Antibody Fv design against a Nocardia DUF7683 domain-containing protein

Target sequence: MRLVVTVFDNASAGLVEEVDVTAVGHESAAELLGVPFENLVYVQPLNSEQVSEISRRTGIALTVDTDKRSYFLEGQAEFPGETWPPVDADE

Starting Fv, numbered sequentially along each chain: VH: EVQLQQSGTVLARPGASVKMSCEASGYTFTNDFMHWLKKRPGQGLEWIGTIFAGIGITSYNQRFKGKAKLTAVTSTSTAYMELSSLTNEDSAVYYCTRKPKSSGPPFAFAYWGQGTTLTVSS VL: DIQMTQTTSSLSASLGDRVTISCRASQDALHFLTWYQQKPDGTVKLLIYYASKLASGVPSRFSGSGSGTDYSLTISNLEQEDVANYFCQQGLSPPITFGGGTKLEIK

Predicted complex (target, then binder):
């Protein structure tokens, strides 16, 4: 299971950024969010401290501006090198 | 090329248990979630739960805890759902579904099985 | 639980019309709102994800909008192939929940 931070612009409601943070570790992420491990299946709202801690643990730069942006942690499928959205080509 | 082939129609008695299957092909089964949905006539879909097939981690809708049990067999790329203590409320069409490939939202279902009809006669 | 409500169960419109289908969440869905098209043969197609992002291969006459508790699917320049059931889904809060659907017909 990949862990991804998704970032939305509060004004436009548009997706700004998706960042793979799987390196934070699944147990580490559950502990940081204070949720049971199985809840990583769901979208988890992140506060500024949690975003900063994920950035610190992974070494990945995440700009924190909760006045303008909303941050979430999502569990995703492990298909590296594939792009979203899906291609309608399985026929 | 992604295909989800579900097991056939099931007729069951109240109090019984049933196990239905969803055989997956065209993707890496072990690296993805499989979701299960319930559709009763005249009602919206209900989400039952999900399993990450390779490691067997499950999450259930609270309404289906104790009713549904999700499992996966990686050697055959097959997900299973067992429903127990059947009542007529369990009569429905059940779907297995999968989100799109990588980097998409976890609950955007793009690939659907054909459905399994369960009829529980009282 | 977040309840999803589509108050319009059926809708009739003419070819070339612009139609809007509404979906209301009982609480803020925070962009995690998905729209599906179910054809009469039962096949389901993902149309819109993250409230407004168009899925691959979906015609640009489909668009999604809204935020908070109120969301909409808009079909511009309605075509005969758009005859279907349209339903929304929230993906933010467990359990994942769906709207009851809006059946679109061409008159």
């Amino acid at each position: 299971m990949r862990l991804v931070v998704t970032v939305f612009d509060n004004a436009s409601a548009g997706l700004v950024e998706e960042v793979d943070v799987t390196a934070v570790g699944h147990e580490s992420a559950a502990e940081l969010l204070g949720v049971p491990f199985e809840n990583l299946v769901y979208v988890q709202p992140l506060n500024s401290e949690q975003v900063s801690e994920i950035s610190r643990r992974t070494g990945i730069a995440l700009t924190v501006d909760t006045d303008k942006r909303s941050y979430f942690l999502e569990g995703q499928a492990e298909f590296p090198g594939e792009t979203w959205p899906p291609v309608d080509a399985d026929e | 090329e992604v295909q989800l082939q579900q097991s056939g129609t099931v007729l069951a008695r109240p109090g019984a248990s049933v196990k239905m299957s969803c055989e997956a092909s065209g993707y890496t089964f072990t690296n993805d979630f499989m979701h299960w949905l319930k559709k009763r006539p005249g009602q919206g879909l209900e989400w039952i739960g999900t399993i990450f097939a390779g490691i067997g981690i499950t999450s259930y809708n609270q309404r289906f805890k104790g009713k549904a049990k999700l499992t996966a067999v990686t050697s055959t790329s097959t997900a299973y759902m067992e429903l127990s203590s059947l009542t007529n409320e369990d009569s429905a069409v059940y779907y297995c579904t999968r989100k799109p490939k990588s980097s998409g939202p976890p609950f955007a279902f793009a690939y659907w099985g054909q459905g399994t009809t369960l009829t529980v006669s009282s | 639980d977040i309840q999803m409500t589509q108050t319009t169960s059926s809708l009739s419109a003419s070819l070339g019309d612009r139609v809007t289908i509404s979906c209301r969440a009982s609480q803020d869905a925070l962009h995690f709102l998905t729209w599906y098209q179910q054809k009469p043969d039962g096949t389901v197609k993902l149309l819109i994800y993250y409230a407004s992002k168009l899925a691959s291969g979906v015609p640009s006459r489909f668009s999604g909008s809204g935020s908070g508790t109120d969301y909409s699917l808009t079909i511009s320049n309605l075509e005969q192939e758009d005859v279907a059931n349209y339903f929304c889904q929230q993906g933010l809060s467990p359990p994942i929940t769906f709207g009851g659907g809006t059946k679109l017909e061409i008159k």

All structures and effects described here are computed by a prediction model, and real binding may differ.

What heavy-chain Phe107 to Leu produces is weaker predicted binding than the starting design, which is the initial baseline. The CDR-H3 ring lies against target Val41 and Tyr42, whereas the mutant cannot be placed reliably. Leucine is also hydrophobic, so the site probably needs the ring's size or flat face.

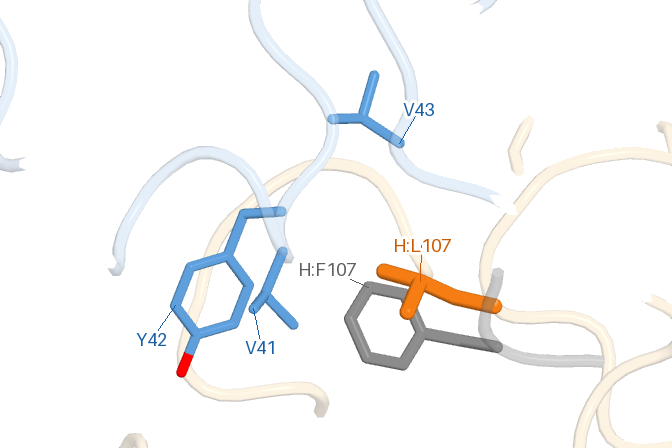
Heavy-chain Phe107 to Leu, overlaid on the earlier pose near target Val41, Tyr42 and Val43, with the old side chain gray, the new one orange and the target blue. Each close-up shows one of several predicted models, with close polar atoms joined by dashes; some don't hold up in repeat predictions, and the text doesn't count them.

Next is light-chain His31 to Phe. It greatly helps predicted binding and becomes the baseline. In CDR-L1, histidine touches target Phe8 and Ala13; phenylalanine keeps these and adds Ser70 and Phe72. A nonpolar ring likely suits this aromatic patch better. Contacts also shift elsewhere, with heavy-chain Lys101 gaining a salt bridge to target Glu82.

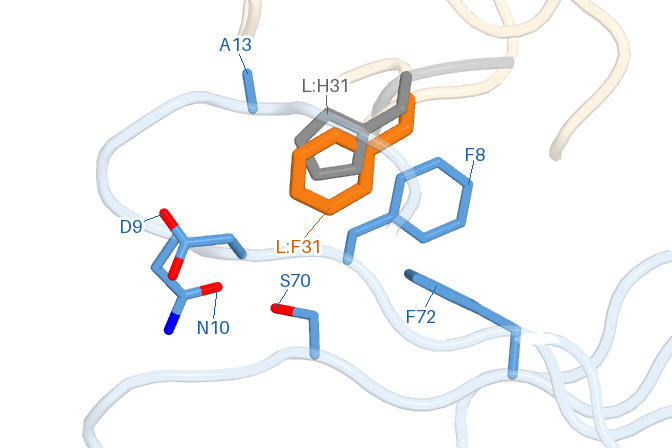
Light-chain His31 to Phe, with target Phe8, Ala13, Ser70 and Phe72.

Relative to the baseline, the mutant combining heavy-chain Lys99 to Ile, light-chain Phe32 to Asn and light-chain Pro94 to Met sharply reduces predicted binding. No dependable pose emerges. In the baseline, Lys99 only grazes the target, Pro94 meets target Tyr42, and Phe32 covers target Phe8, Val43, Phe72 and Glu74. Trading that ring for a small amide is a plausible cause, though it is not tested alone.

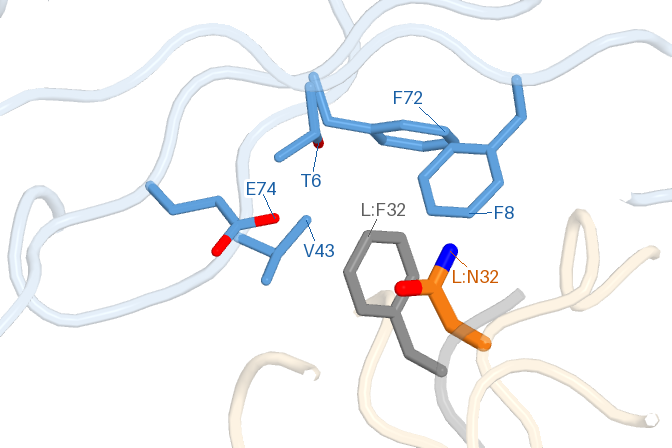
Light-chain Phe32 to Asn, with target Phe8, Val43, Phe72 and Glu74.

Predicted binding after light-chain Ser56 to Asn is about the same, and serine stays. Both small polar residues merely brush the target's acidic tail from CDR-L2, around Asp88 and Ala89. The heavy-chain Lys101 salt bridge disappears with little apparent cost.

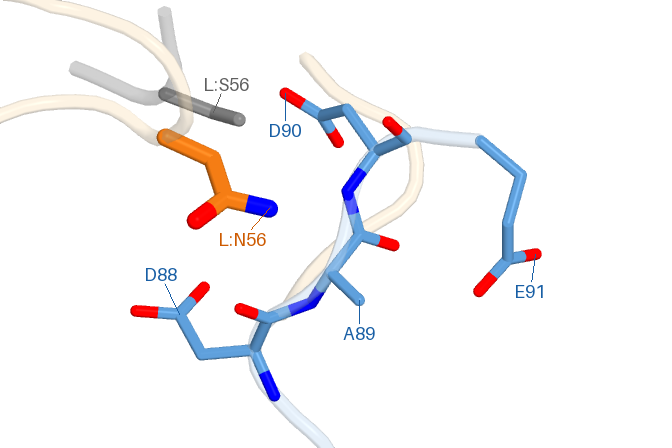
Light-chain Ser56 to Asn, with target Asp88, Ala89 and Asp90.

Together, heavy-chain Pro100 to Leu, Gly104 to Lys and Pro105 to Val produce much weaker predicted binding. The original CDR-H3 residues make little or no target contact, yet the mutant has no reliable placement. Proline restricts the backbone and glycine permits unusual turns, so the combination may disturb the loop's shape.

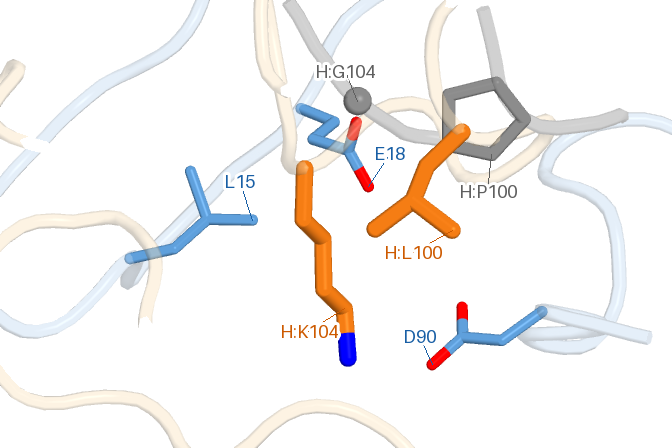
Heavy-chain Gly104 to Lys and Pro100 to Leu, with target Leu15, Glu18 and Asp90.

Consider heavy-chain Ile57 to Trp with light-chain Leu30 to His and Tyr49 to Ala. The set badly hurts predicted binding. Ile57, in CDR-H2, fits against target Phe37, Glu38 and Val41, while tryptophan retains only Val41, perhaps because it is too bulky. Light-chain position 30 still meets target Phe72, and position 49 has no consistent contact either way. Their individual effects are unresolved.

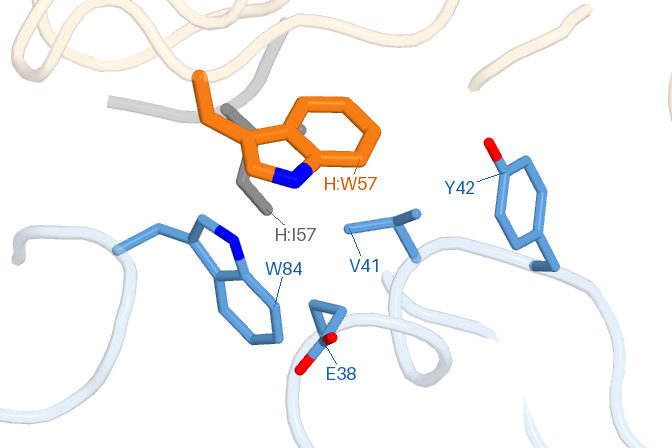
Heavy-chain Ile57 to Trp, with the old binder overlaid on the new pose near target Glu38, Val41 and Tyr42.

The mutant with heavy-chain Ile55 to Leu and light-chain Tyr49 to Ile improves predicted binding, and both replacements enter the baseline. Leu55 in CDR-H2 keeps target Met1 and His26 and also reaches Phe37, possibly because it branches farther from the backbone. Framework position 49 still lacks lasting contact. Heavy-chain Ser59 and Pro106 pick up target Tyr42 and Val43, respectively, but neither replacement can be credited alone.

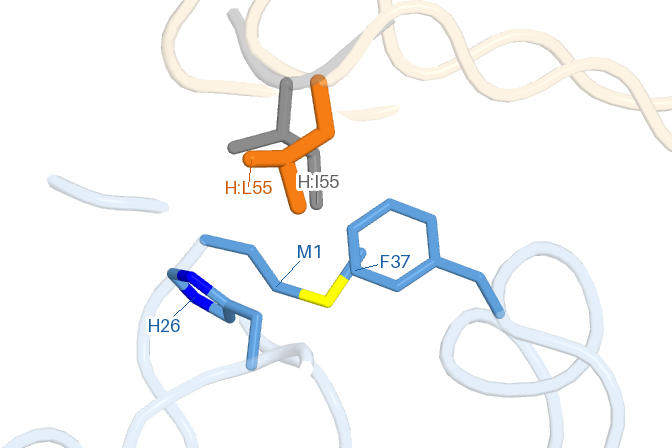
Heavy-chain Ile55 to Leu, with target Met1, His26 and Phe37.

Binding after heavy-chain Pro105 to Tyr is predicted to be essentially unchanged, so proline is kept. Proline skims target Glu74, and the larger ring makes only glancing contact with Val43, Glu74 and Gln76. Gains and losses elsewhere appear to cancel.

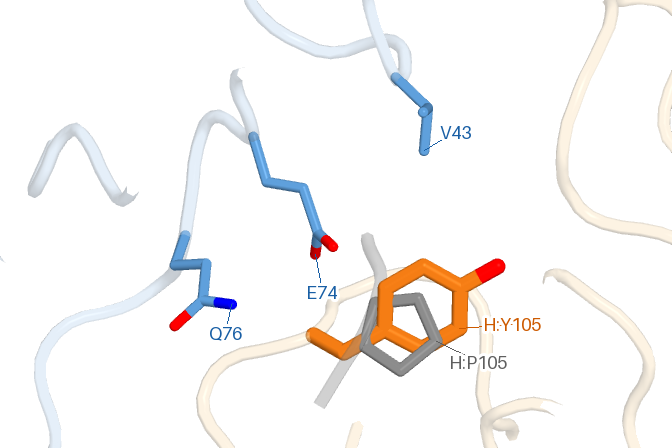
Heavy-chain Pro105 to Tyr, with target Val43, Glu74 and Gln76.

What heavy-chain Ser59 to Trp and Gly104 to Ser produce is far weaker predicted binding. Trp59 gives up serine's hydrogen bond to target Tyr42, but bonds to the Glu38 backbone and rests on Val41 and Tyr42. Ser104 makes a backbone hydrogen bond to target Gln76. Meanwhile, heavy-chain Trp47 loses target Tyr42 and Leu55 loses Met1. The added bulk may displace these neighbors, though the contacts do not explain so large a drop.

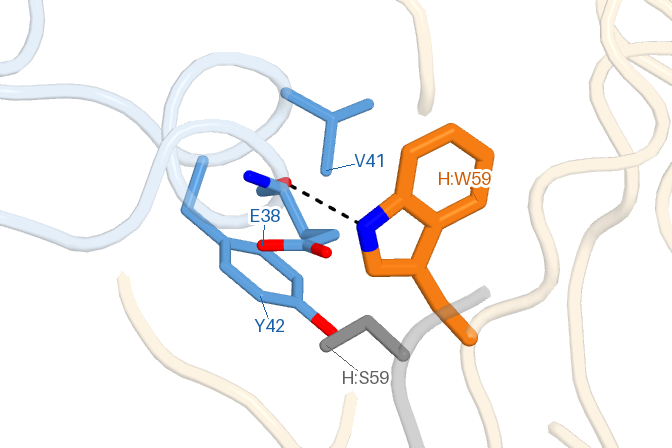
Heavy-chain Ser59 to Trp, with target Glu38, Val41 and Tyr42.

Now take light-chain Phe31 to Gln with Leu92 to Gln. The pair greatly hurts predicted binding and leaves the pose uncertain. Leu92 in CDR-L3 only brushes target Val43, so losing the Phe31 ring from target Phe8 and Phe72 is the likelier cause. That would fit the earlier preference for phenylalanine over the more polar histidine.

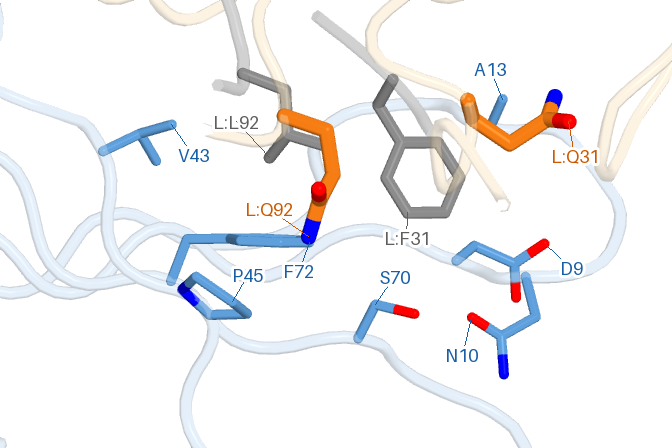
Light-chain Phe31 to Gln and Leu92 to Gln, with target Ala13, Val43, Ser70 and Phe72.

The heavy-chain mutant carrying Asn31 to Met, Phe33 to Glu and Ile57 to Arg reduces predicted binding substantially. Met31 stays against target Glu78 but loses the backbone hydrogen bond. In CDR-H1, Phe33 spans target Met1, Val41, Gly75 and Gln76, while glutamate scarcely reaches Met1. Arg57 retains only target Phe37. Charges probably fit poorly on this largely nonpolar surface, although the replacements are not separated.

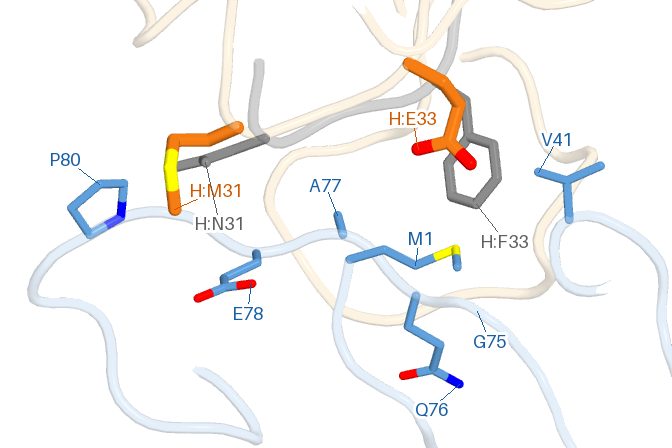
Heavy-chain Phe33 to Glu and Asn31 to Met, with target Met1, Val41, Gln76 and Glu78.

Predicted binding after light-chain Gly91 to Arg is weaker. Glycine in CDR-L3 lies just within reach of target Val43. Arginine forms a salt bridge with target Glu74, but heavy-chain Pro106 loses Val43. Crowding, or the cost of burying a charge, may outweigh the new ion pair.

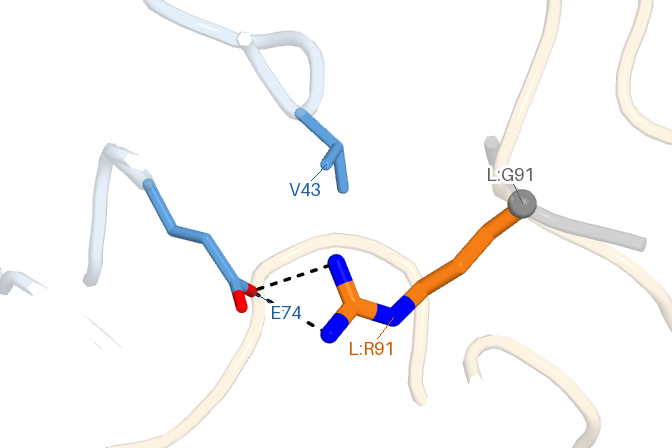
Light-chain Gly91 to Arg, with target Val43 and Glu74.

Heavy-chain Pro100 to Gly, Lys101 to Arg and Pro106 to Ala together produce tighter predicted binding, and this mutant becomes the baseline. Lys101 lies against target Phe79; arginine instead pairs with Glu82, rests on Pro86 and hydrogen-bonds to the Val87 backbone. Gly100 and Ala106 touch only lightly, while heavy-chain Phe107 gains contact with target Val41. Arginine's broad charged tip suits this acidic loop, and removing the prolines may help it settle there, but the credit belongs to the set.

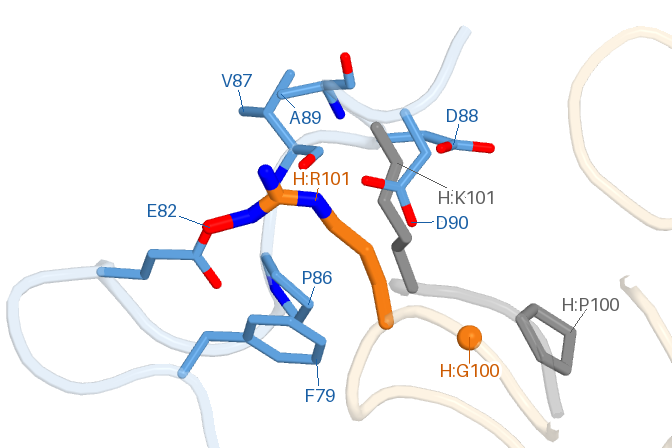
Heavy-chain Lys101 to Arg and Pro100 to Gly, with target Phe79, Glu82, Pro86 and Val87.

Next come heavy-chain Phe33 to Leu and Lys99 to Ile. They hurt predicted binding. Ile99 sits more firmly against target Ala77 than lysine does, but Leu33 keeps only Val41, giving up Met1, Gly75 and Gln76. Hydrophobicity alone seems insufficient at position 33, though Ile99 may share the blame.

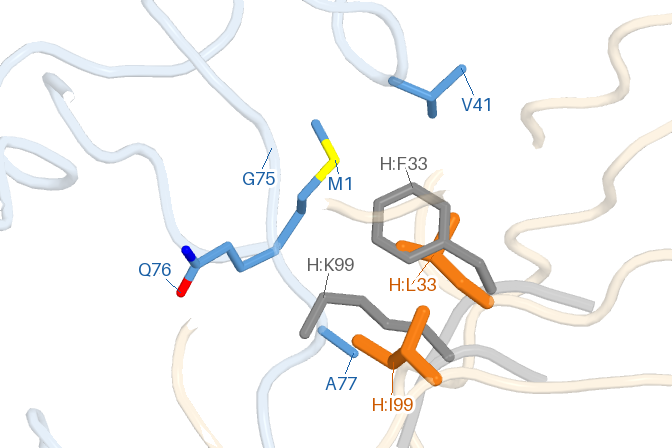
Heavy-chain Phe33 to Leu and Lys99 to Ile, with target Met1, Val41, Gln76 and Ala77.

The mutant with heavy-chain Asn31 to Asp and light-chain Tyr50 to Phe and Gly91 to Gln reduces predicted binding. Phe50 in CDR-L2 keeps target Phe8 and Leu15 but lacks the hydroxyl that bonds to Glu74. Asp31 loses a hydrogen bond to the target Glu78 backbone and brings negative charge near that glutamate. Gln91, like glycine, only skims target Val43. The lost hydrogen bonds plausibly contribute.

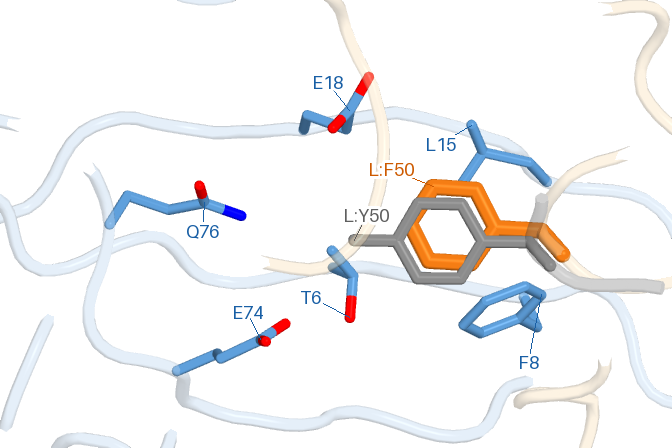
Light-chain Tyr50 to Phe, with target Phe8, Leu15 and Glu74.

The best design, predicted to bind far better than the start, carries heavy-chain Leu55, Gly100, Arg101 and Ala106 with light-chain Phe31 and Ile49.

Final sequence: VH: EVQLQQSGTVLARPGASVKMSCEASGYTFTNDFMHWLKKRPGQGLEWIGTIFAGLGITSYNQRFKGKAKLTAVTSTSTAYMELSSLTNEDSAVYYCTRKGRSSGPAFAFAYWGQGTTLTVSS VL: DIQMTQTTSSLSASLGDRVTISCRASQDALFFLTWYQQKPDGTVKLLIIYASKLASGVPSRFSGSGSGTDYSLTISNLEQEDVANYFCQQGLSPPITFGGGTKLEIK

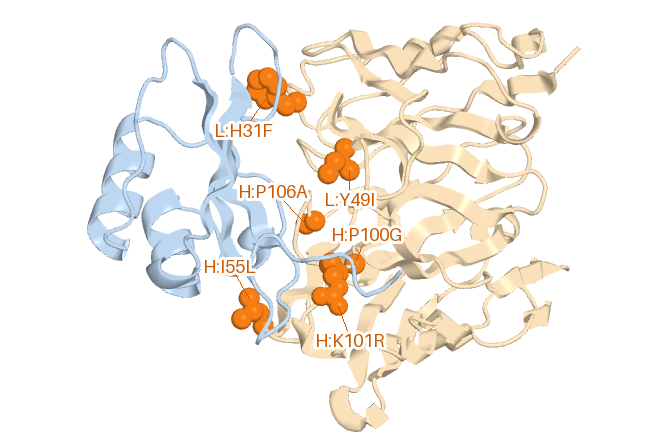
The final complex, with the target pale blue, the binder pale orange and side chains that differ from the start as orange spheres.

The predictions favor aromatic rings on the target's hydrophobic patches. Single replacements give the clearest evidence, supporting light-chain Phe31 against target Phe8 and Phe72, and heavy-chain Phe107 against target Val41 and Tyr42. Combined mutants suggest keeping light-chain Phe32 and heavy-chain Phe33 as well, with medium aliphatic side chains at heavy-chain 55 and 57 around target Phe37.

The favored polar contacts are heavy-chain Arg101 with target Glu82, heavy-chain Asn31 with target Glu78, and the light-chain Tyr50 hydroxyl with target Glu74. The predictions argue against polar or charged substitutes for the rings, tryptophan at heavy-chain 57 or 59, and long side chains at light-chain 91, even one that forms a salt bridge.